Q: The target is a phage-related protein from Bacillota, possibly a single domain of it: MNLPEVKEWLRIDGNDEDSTLDMLIGASQDFLRNSTGYEYEESNNLAKMYCLVLITDWYENRELIGEKPSDKIRLTIQSIATQLKYSYGGDD

The starting nanobody, numbered sequentially along its chain, is: QVQLQESGGGLVQAGGSLRLSCAASGRTSSIILMGWFRQAPGKEREFVAAILIRIALTYDADSVKGRFAISRDNAKNTVYLQMNSLKPEDTAVYYCAALALESSGGLRQLNEYWGQGTQVTVSS

Co-folded model of the target and the binder:
Amino acid sequence: MNLPEVKEWLRIDGNDEDSTLDMLIGASQDFLRNSTGYEYEESNNLAKMYCLVLITDWYENRELIGEKPSDKIRLTIQSIATQLKYSYGGDD
Amino acid sequence: QVQLQESGGGLVQAGGSLRLSCAASGRTSSIILMGWFRQAPGKEREFVAAILIRIALTYDADSVKGRFAISRDNAKNTVYLQMNSLKPEDTAVYYCAALALESSGGLRQLNEYWGQGTQVTVSS
């Protein structure tokens, strides 16, 4: 997952937020590892979806970066994390 | 607001096929992800497949990979789950879900929406 891909996802033009978006990418991958035990790999589309949802939630609620997802997406994000954990996680 | 309506469930023999549909209505332009979940009796809800609306990315769970395929019809705001080579363990209520990035009062917020579910029963 790279900066241009996240910009396309969020429909962001320009470069003014590049450092914030880079931080969000890193934070999402850290949160993935901490919540599921799975280390991010570009080949795992579910991990990418998980990270993109987290990035979206935090981009809109910047005071919550690195925190658990908002309650309004809780069932969706928890189900994805559970699937990642059972399918791919558990090594750490 | 977004409303989701599933259809296409039913009873089918093992080895058979079904195609589920999920039609989205309401403020559908805000939808960024649609997907399918399932829940068998006594089990937790399982993520089955998803498609991102804004970029070309799909996911199918390992338990259904090669047998199920998610697709969408952008003109109808509808996603489909083609289910082939069905097994008794695929028996569950299948739920459509969507994530929408919605604006209200100048704030943007990511919200999840769920359909009511459609029963799929695979007999041996």

A: All structures here, and all verdicts on whether an edit helps, harms or preserves binding, are computed rather than measured.

Q: Is Arg54Asp + Ile55Pro + Arg108Leu expected to bind the target worse?

A: Yes, far worse, with no reliable pose predicted. In the starting binder, CDR2's Arg54 hydrogen-bonds to the backbone of target Trp9, Ile55 rests against target Glu8 and Trp9, and CDR3's Arg108 forms a salt bridge with target Glu60. Leucine cannot form that bridge and proline constrains the loop, but their effects cannot be separated.

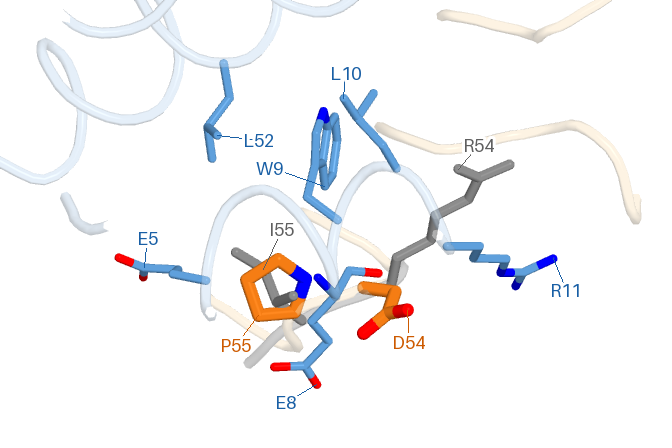
Ile55Pro and Arg54Asp laid onto the earlier pose near target Glu8, Trp9 and Arg11, with old side chains gray, new ones orange and target residues blue. Here and below, any dashes link polar atoms that lie close in one sampled model; a bond that most other predictions lack is treated as absent in the text.

Q: Which way does predicted affinity move with Ile51Val + Leu52Val + Glu112Ser?

A: Sharply downward, and the complex is uncertain. The binder's Ile51 only grazes target Met49, but its Leu52 packs against Trp9 and Met49. Glu112, in CDR3, lies along target Lys72, Ile73 and Leu75, hydrogen-bonding to the backbones of Lys72, Leu75 and Thr76 and to the Thr76 side chain. The shorter replacements may fail to reach these partners.

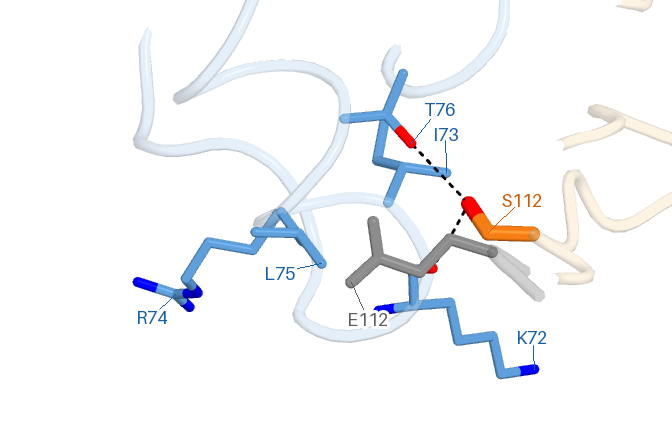
Glu112Ser beside target Lys72 through Thr76.

Q: Imagine the running best with only Tyr59Phe + Glu112Val. How would its predicted affinity compare?

A: It is much lower, again without a trustworthy pose. Tyr59, in CDR2, packs against target Leu46 and Met49, and phenylalanine keeps its ring. Valine, however, has no side-chain group to replace Glu112's hydrogen bonds, making it the likelier culprit.

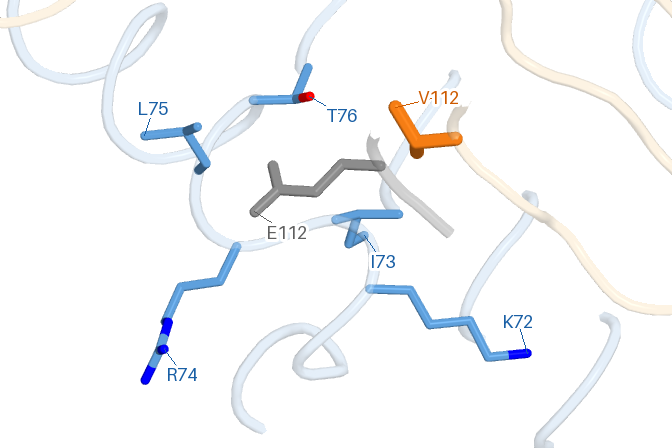
Glu112Val beside target Lys72 through Thr76.

Q: Is Ile55Val + Arg108Ser + Glu112Asp predicted to favor binding?

A: No, it is unfavorable. Val55 keeps target Trp9 but loses Glu8, and Ser108 touches target Glu60 without a salt bridge. Asp112, one carbon shorter than glutamate, retains only a hydrogen bond to target Thr76, suggesting that charge alone is insufficient. Framework Asp62 also loses its hydrogen bond to target Tyr88.

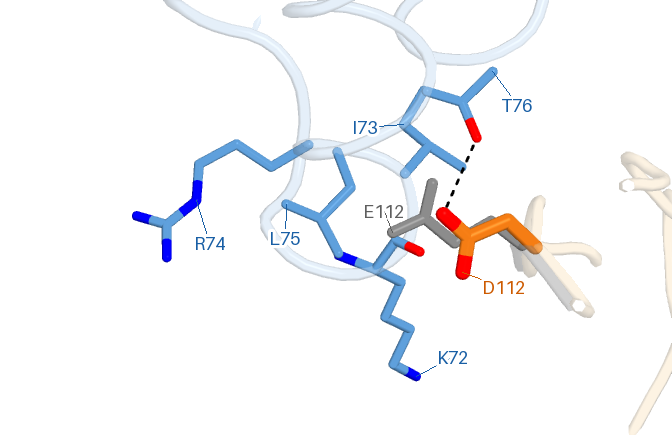
Glu112Asp beside target Lys72 through Thr76.

Q: What's the computed outcome of Ile55Thr + Tyr59Arg + Asn111Gly?

A: A reduction in binding, with a different pose. Arg59 leaves the target's Leu46 and Met49 for its Trp9, Val53 and Thr56, plus a salt bridge with Glu60. Thr55 leaves target Glu8 and Trp9 and merely brushes Tyr88. In CDR3, Asn111's faint contacts with target Lys72 and Ile73 give way to Gly111 grazing Asn44. The new bridge apparently cannot replace the original fit.

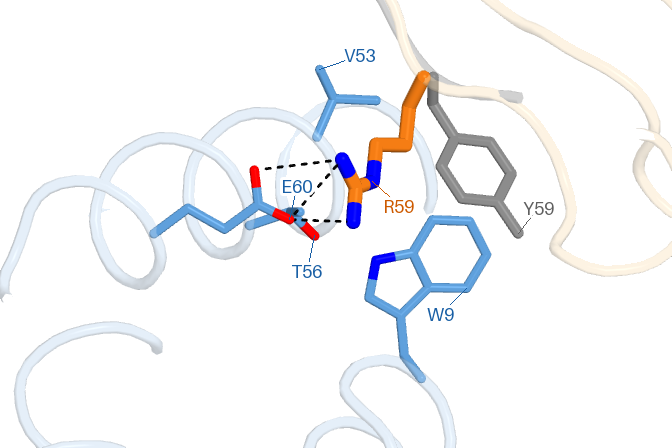
Tyr59Arg near target Trp9, Val53, Thr56 and Glu60, with the old binder laid onto the new pose.

Q: Is the Ile32Leu variant predicted to bind more strongly?

A: Yes, and it becomes the running best. This CDR1 position packs against target Trp9 before and after, while the binder's Asp62 loses its hydrogen bond to target Tyr88. The contacts do not explain the gain, though leucine, branching farther from the backbone, may fit the tryptophan ring better.

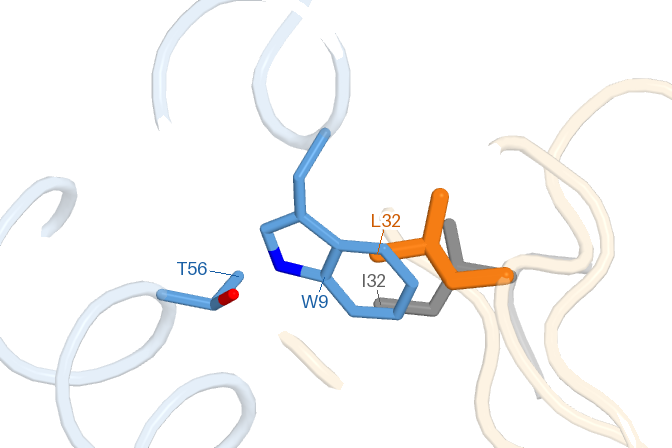
Ile32Leu near target Trp9 and Thr56.

Q: Is Leu52Ile + Glu112Asp going to bind worse in the model?

A: Yes, far worse. The binder's Ile52 still meets target Trp9 and Met49, but Asp112 again keeps only a hydrogen bond to target Thr76. The binder's Arg54 also lets go of Trp9, and its Phe37 of Thr76. New contacts, including one from binder Ser29 to target Arg11, seem not to compensate.

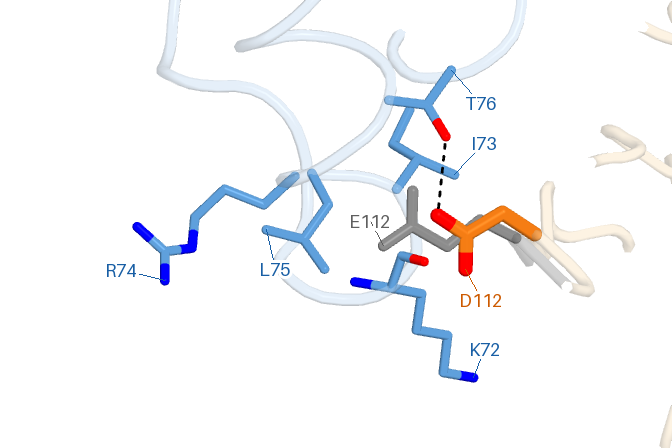
Glu112Asp alongside target Lys72 through Thr76.

Q: Where does predicted affinity go with Ala56Asp + Leu99Ile + Gln109Glu?

A: It stays about level, and the running best is unchanged. CDR2 position 56 makes no lasting contact either way. In CDR3, Ile99 keeps target Val53 and Thr76 but loses Ile73, while Glu109 turns a hydrogen bond with target Lys72 into a salt bridge. These changes may offset one another, or each matter little.

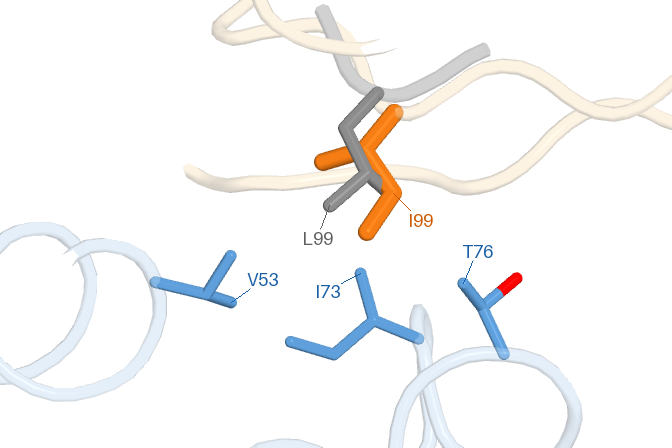
Leu99Ile near target Val53, Ile73 and Thr76.

Q: Suppose the running best gains Leu99Ile + Ser104Tyr + Leu107Lys. How does its modelled affinity compare?

A: It is higher, and all three CDR3 edits carry forward. Ile99 again trades away target Ile73 while keeping Val53 and Thr76. Position 104 stays clear of the target, Lys107 newly grazes target Asn61 and Glu63, and the binder's Leu110 gains target Asp57. Lysine may suit these acidic surroundings, but no edit can take the credit alone.

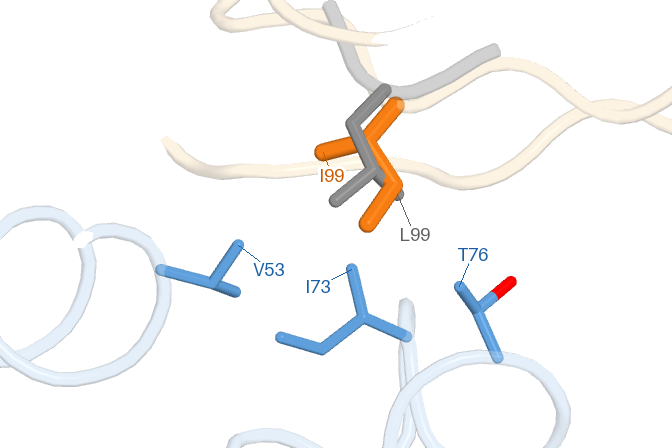
Leu99Ile beside target Val53, Ile73 and Thr76.

Q: Do the predictions favor Leu32Phe + Leu57Ile + Tyr59Phe?

A: No, they strongly disfavor it. CDR2's Leu57 rests on target Asn45, Lys48 and Met49, whereas Ile57 makes no lasting contact. Phe59 keeps Met49 but swaps Leu46 for Asn45, and Phe32 adds target Thr56 to Trp9. The binder's Phe37, Phe47 and Arg54 each lose a contact too, suggesting that these modest changes in shape unsettle much of the interface.

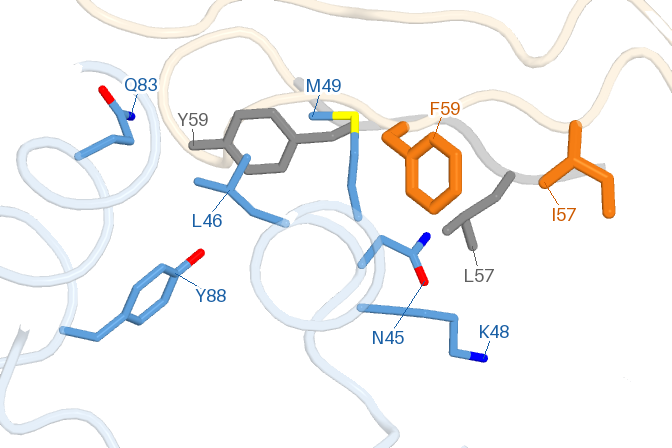
Tyr59Phe and Leu57Ile near target Asn45, Leu46, Lys48, Met49 and Tyr88.

Q: What is the predicted effect of Met34Val + Glu102Asp?

A: An improvement, and both edits join the running best. Neither position, in CDR1 and CDR3 respectively, steadily touches the target before or after. Elsewhere, the binder's Phe47 gains target Gln83, and its Tyr59 gains Asn45 and a hydrogen bond to Tyr88. The benefit may be indirect, through how the loops sit.

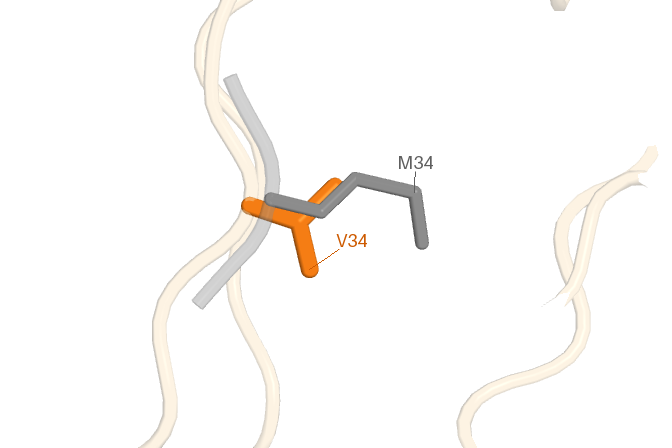
Met34Val, with no target residue close enough to be drawn.

Q: Is Leu32Ile + Leu57His expected to bind more strongly?

A: No, far more weakly. Back to isoleucine, position 32 only skims target Trp9 and Arg11. His57 abandons target Asn45, Lys48 and Met49 and just brushes Glu5. The binder's neighboring Thr58 loses its backbone hydrogen bond to Asn45, and Tyr59 loses Leu46, so a polar ring may suit leucine's place poorly.

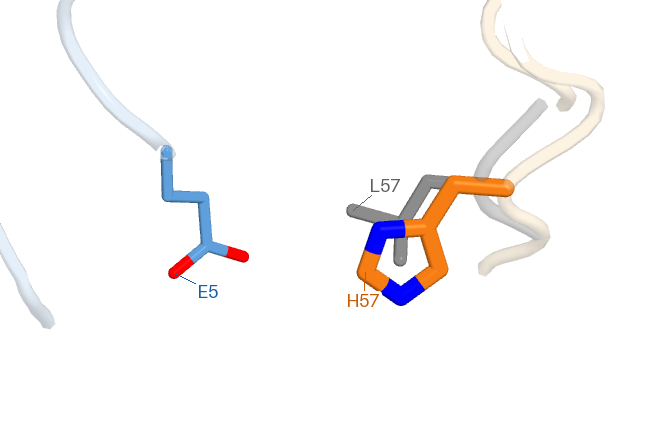
Leu57His near target Glu5, with the old binder laid onto the new pose.

Q: Is Ala100Ser going to weaken predicted binding?

A: No, it is about equal, and the edit is not kept. Neither residue at this CDR3 position holds a contact with the target, which probably explains why an added hydroxyl matters little.

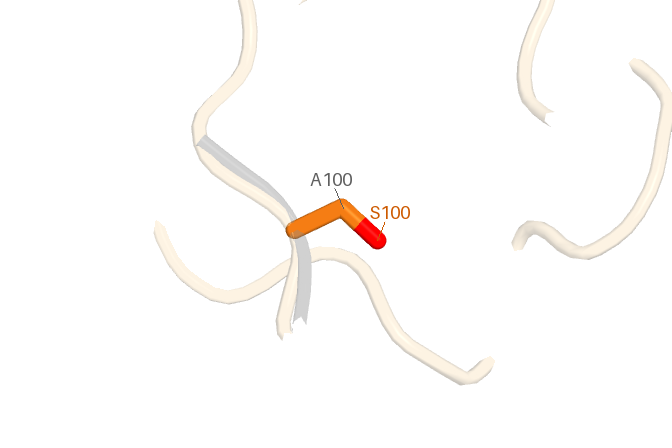
Ala100Ser, with no target residue near enough to be drawn.

Q: In which direction does Leu32Phe + Leu110Tyr move computed affinity?

A: Steeply down, leaving no dependable pose. The binder's Leu32 sits against target Trp9, and its Leu110 among target Thr56, Asp57 and Ile73. Larger rings may crowd these sites, though either edit could be responsible.

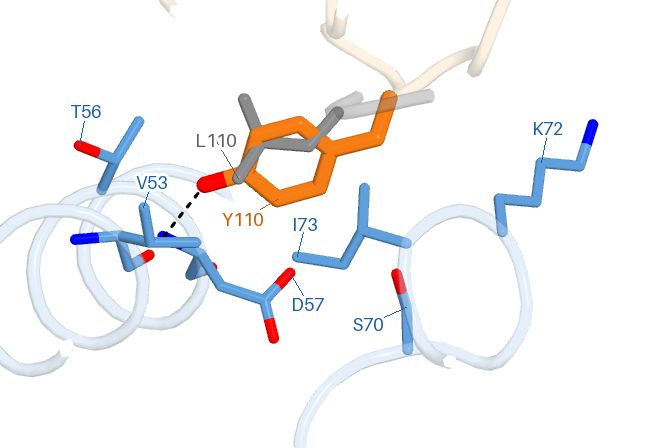
Leu110Tyr near target Val53, Thr56, Asp57 and Ile73.

Q: Picture the running best with Ala50Val + Leu57Tyr. How would its predicted affinity compare?

A: It is far lower. In CDR2, Val50 touches target Met49 as alanine does. Tyr57 keeps target Asn45 and Lys48 and adds a hydrogen bond to Glu5, but loses Met49, while the binder's Phe47 loses target Ile80. Isoleucine, histidine and tyrosine at 57 all lose Met49, hinting that leucine's shape matters, although each comes with other edits.

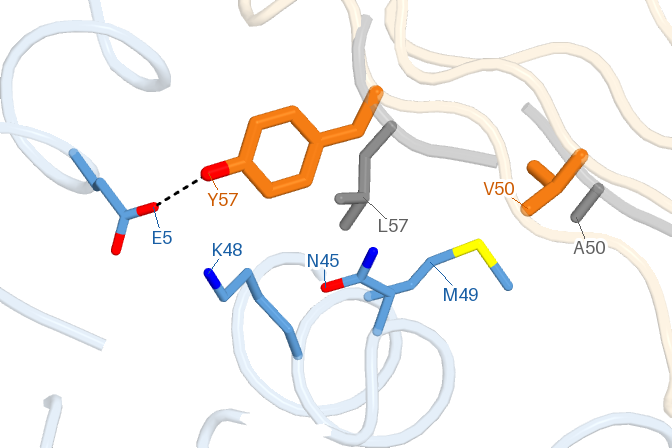
Leu57Tyr and Ala50Val near target Glu5, Asn45, Lys48 and Met49.

Q: Is Leu52Phe + Arg54Lys a favorable change in the model?

A: No, it is strongly unfavorable, and no credible pose emerges. Phenylalanine may be too bulky where the binder's Leu52 meets target Trp9 and Met49. Lysine keeps Arg54's positive charge near target Arg11, but may not reproduce its packing or its hydrogen bond to the Trp9 backbone.

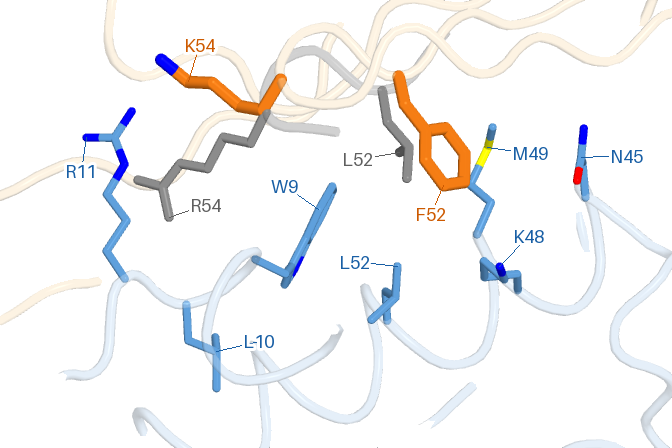
Leu52Phe and Arg54Lys near target Trp9, Arg11 and Met49.

Q: What's the predicted binding outcome of Leu110Asn + Glu112Asp?

A: A large reduction. Asn110 hydrogen-bonds to target Asp57 and the Val53 backbone but loses Thr56. Asp112 keeps much of glutamate's network this time, though not target Leu75, and the binder's Tyr59 loses target Asn45 and Tyr88. The new polar contacts, including a salt bridge from binder Lys107 to target Glu63, may not repay the lost packing and the cost of shedding water.

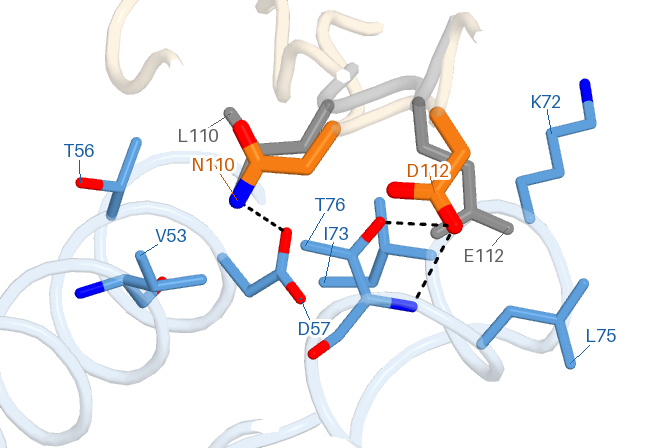
Glu112Asp and Leu110Asn near target Val53, Asp57, Ile73, Leu75 and Thr76.

Q: Which design is best overall?

A: The one carrying Ile32Leu + Met34Val + Leu99Ile + Glu102Asp + Ser104Tyr + Leu107Lys. It has a confidently modelled interface and is predicted to bind far better than the start.

Its sequence is: QVQLQESGGGLVQAGGSLRLSCAASGRTSSILLVGWFRQAPGKEREFVAAILIRIALTYDADSVKGRFAISRDNAKNTVYLQMNSLKPEDTAVYYCAAIALDSYGGKRQLNEYWGQGTQVTVSS

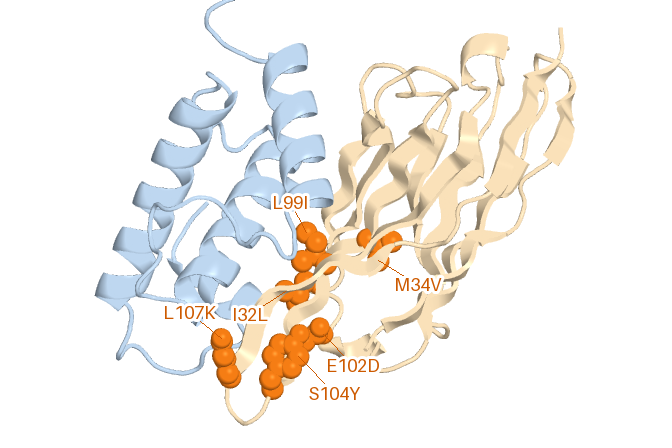
The final complex, with the target pale blue, the binder pale orange and side chains that differ from the start as orange spheres.

Q: What does this target want from a binder?

A: The predictions favor closely fitted hydrophobic side chains around the target's Trp9 and Met49: leucines at binder positions 32, 52 and 57, with Ala50 and Ile55 alongside. Arg54 bonds to the Trp9 backbone, and Tyr59 offers a ring to target Leu46 and Met49 and a hydroxyl to Tyr88. Framework Phe37, Phe47 and Trp114 cover target Ser79, Ile80 and Leu75, respectively.

In CDR3, they favor aliphatic residues at 99 and 110 against target Val53, Thr56 and Ile73, Arg108 opposite target Glu60, and the full reach of Glu112 toward target Leu75 and Thr76. Gains come from a subtle reshaping at 32 and from combinations mostly outside the direct contacts.

They disfavor shortening Glu112, replacing Leu52 or Leu57, putting larger rings at 32 or 110, and trading packing for new polar bonds. Those warnings all rest on combined edits, so the role of each position remains an inference.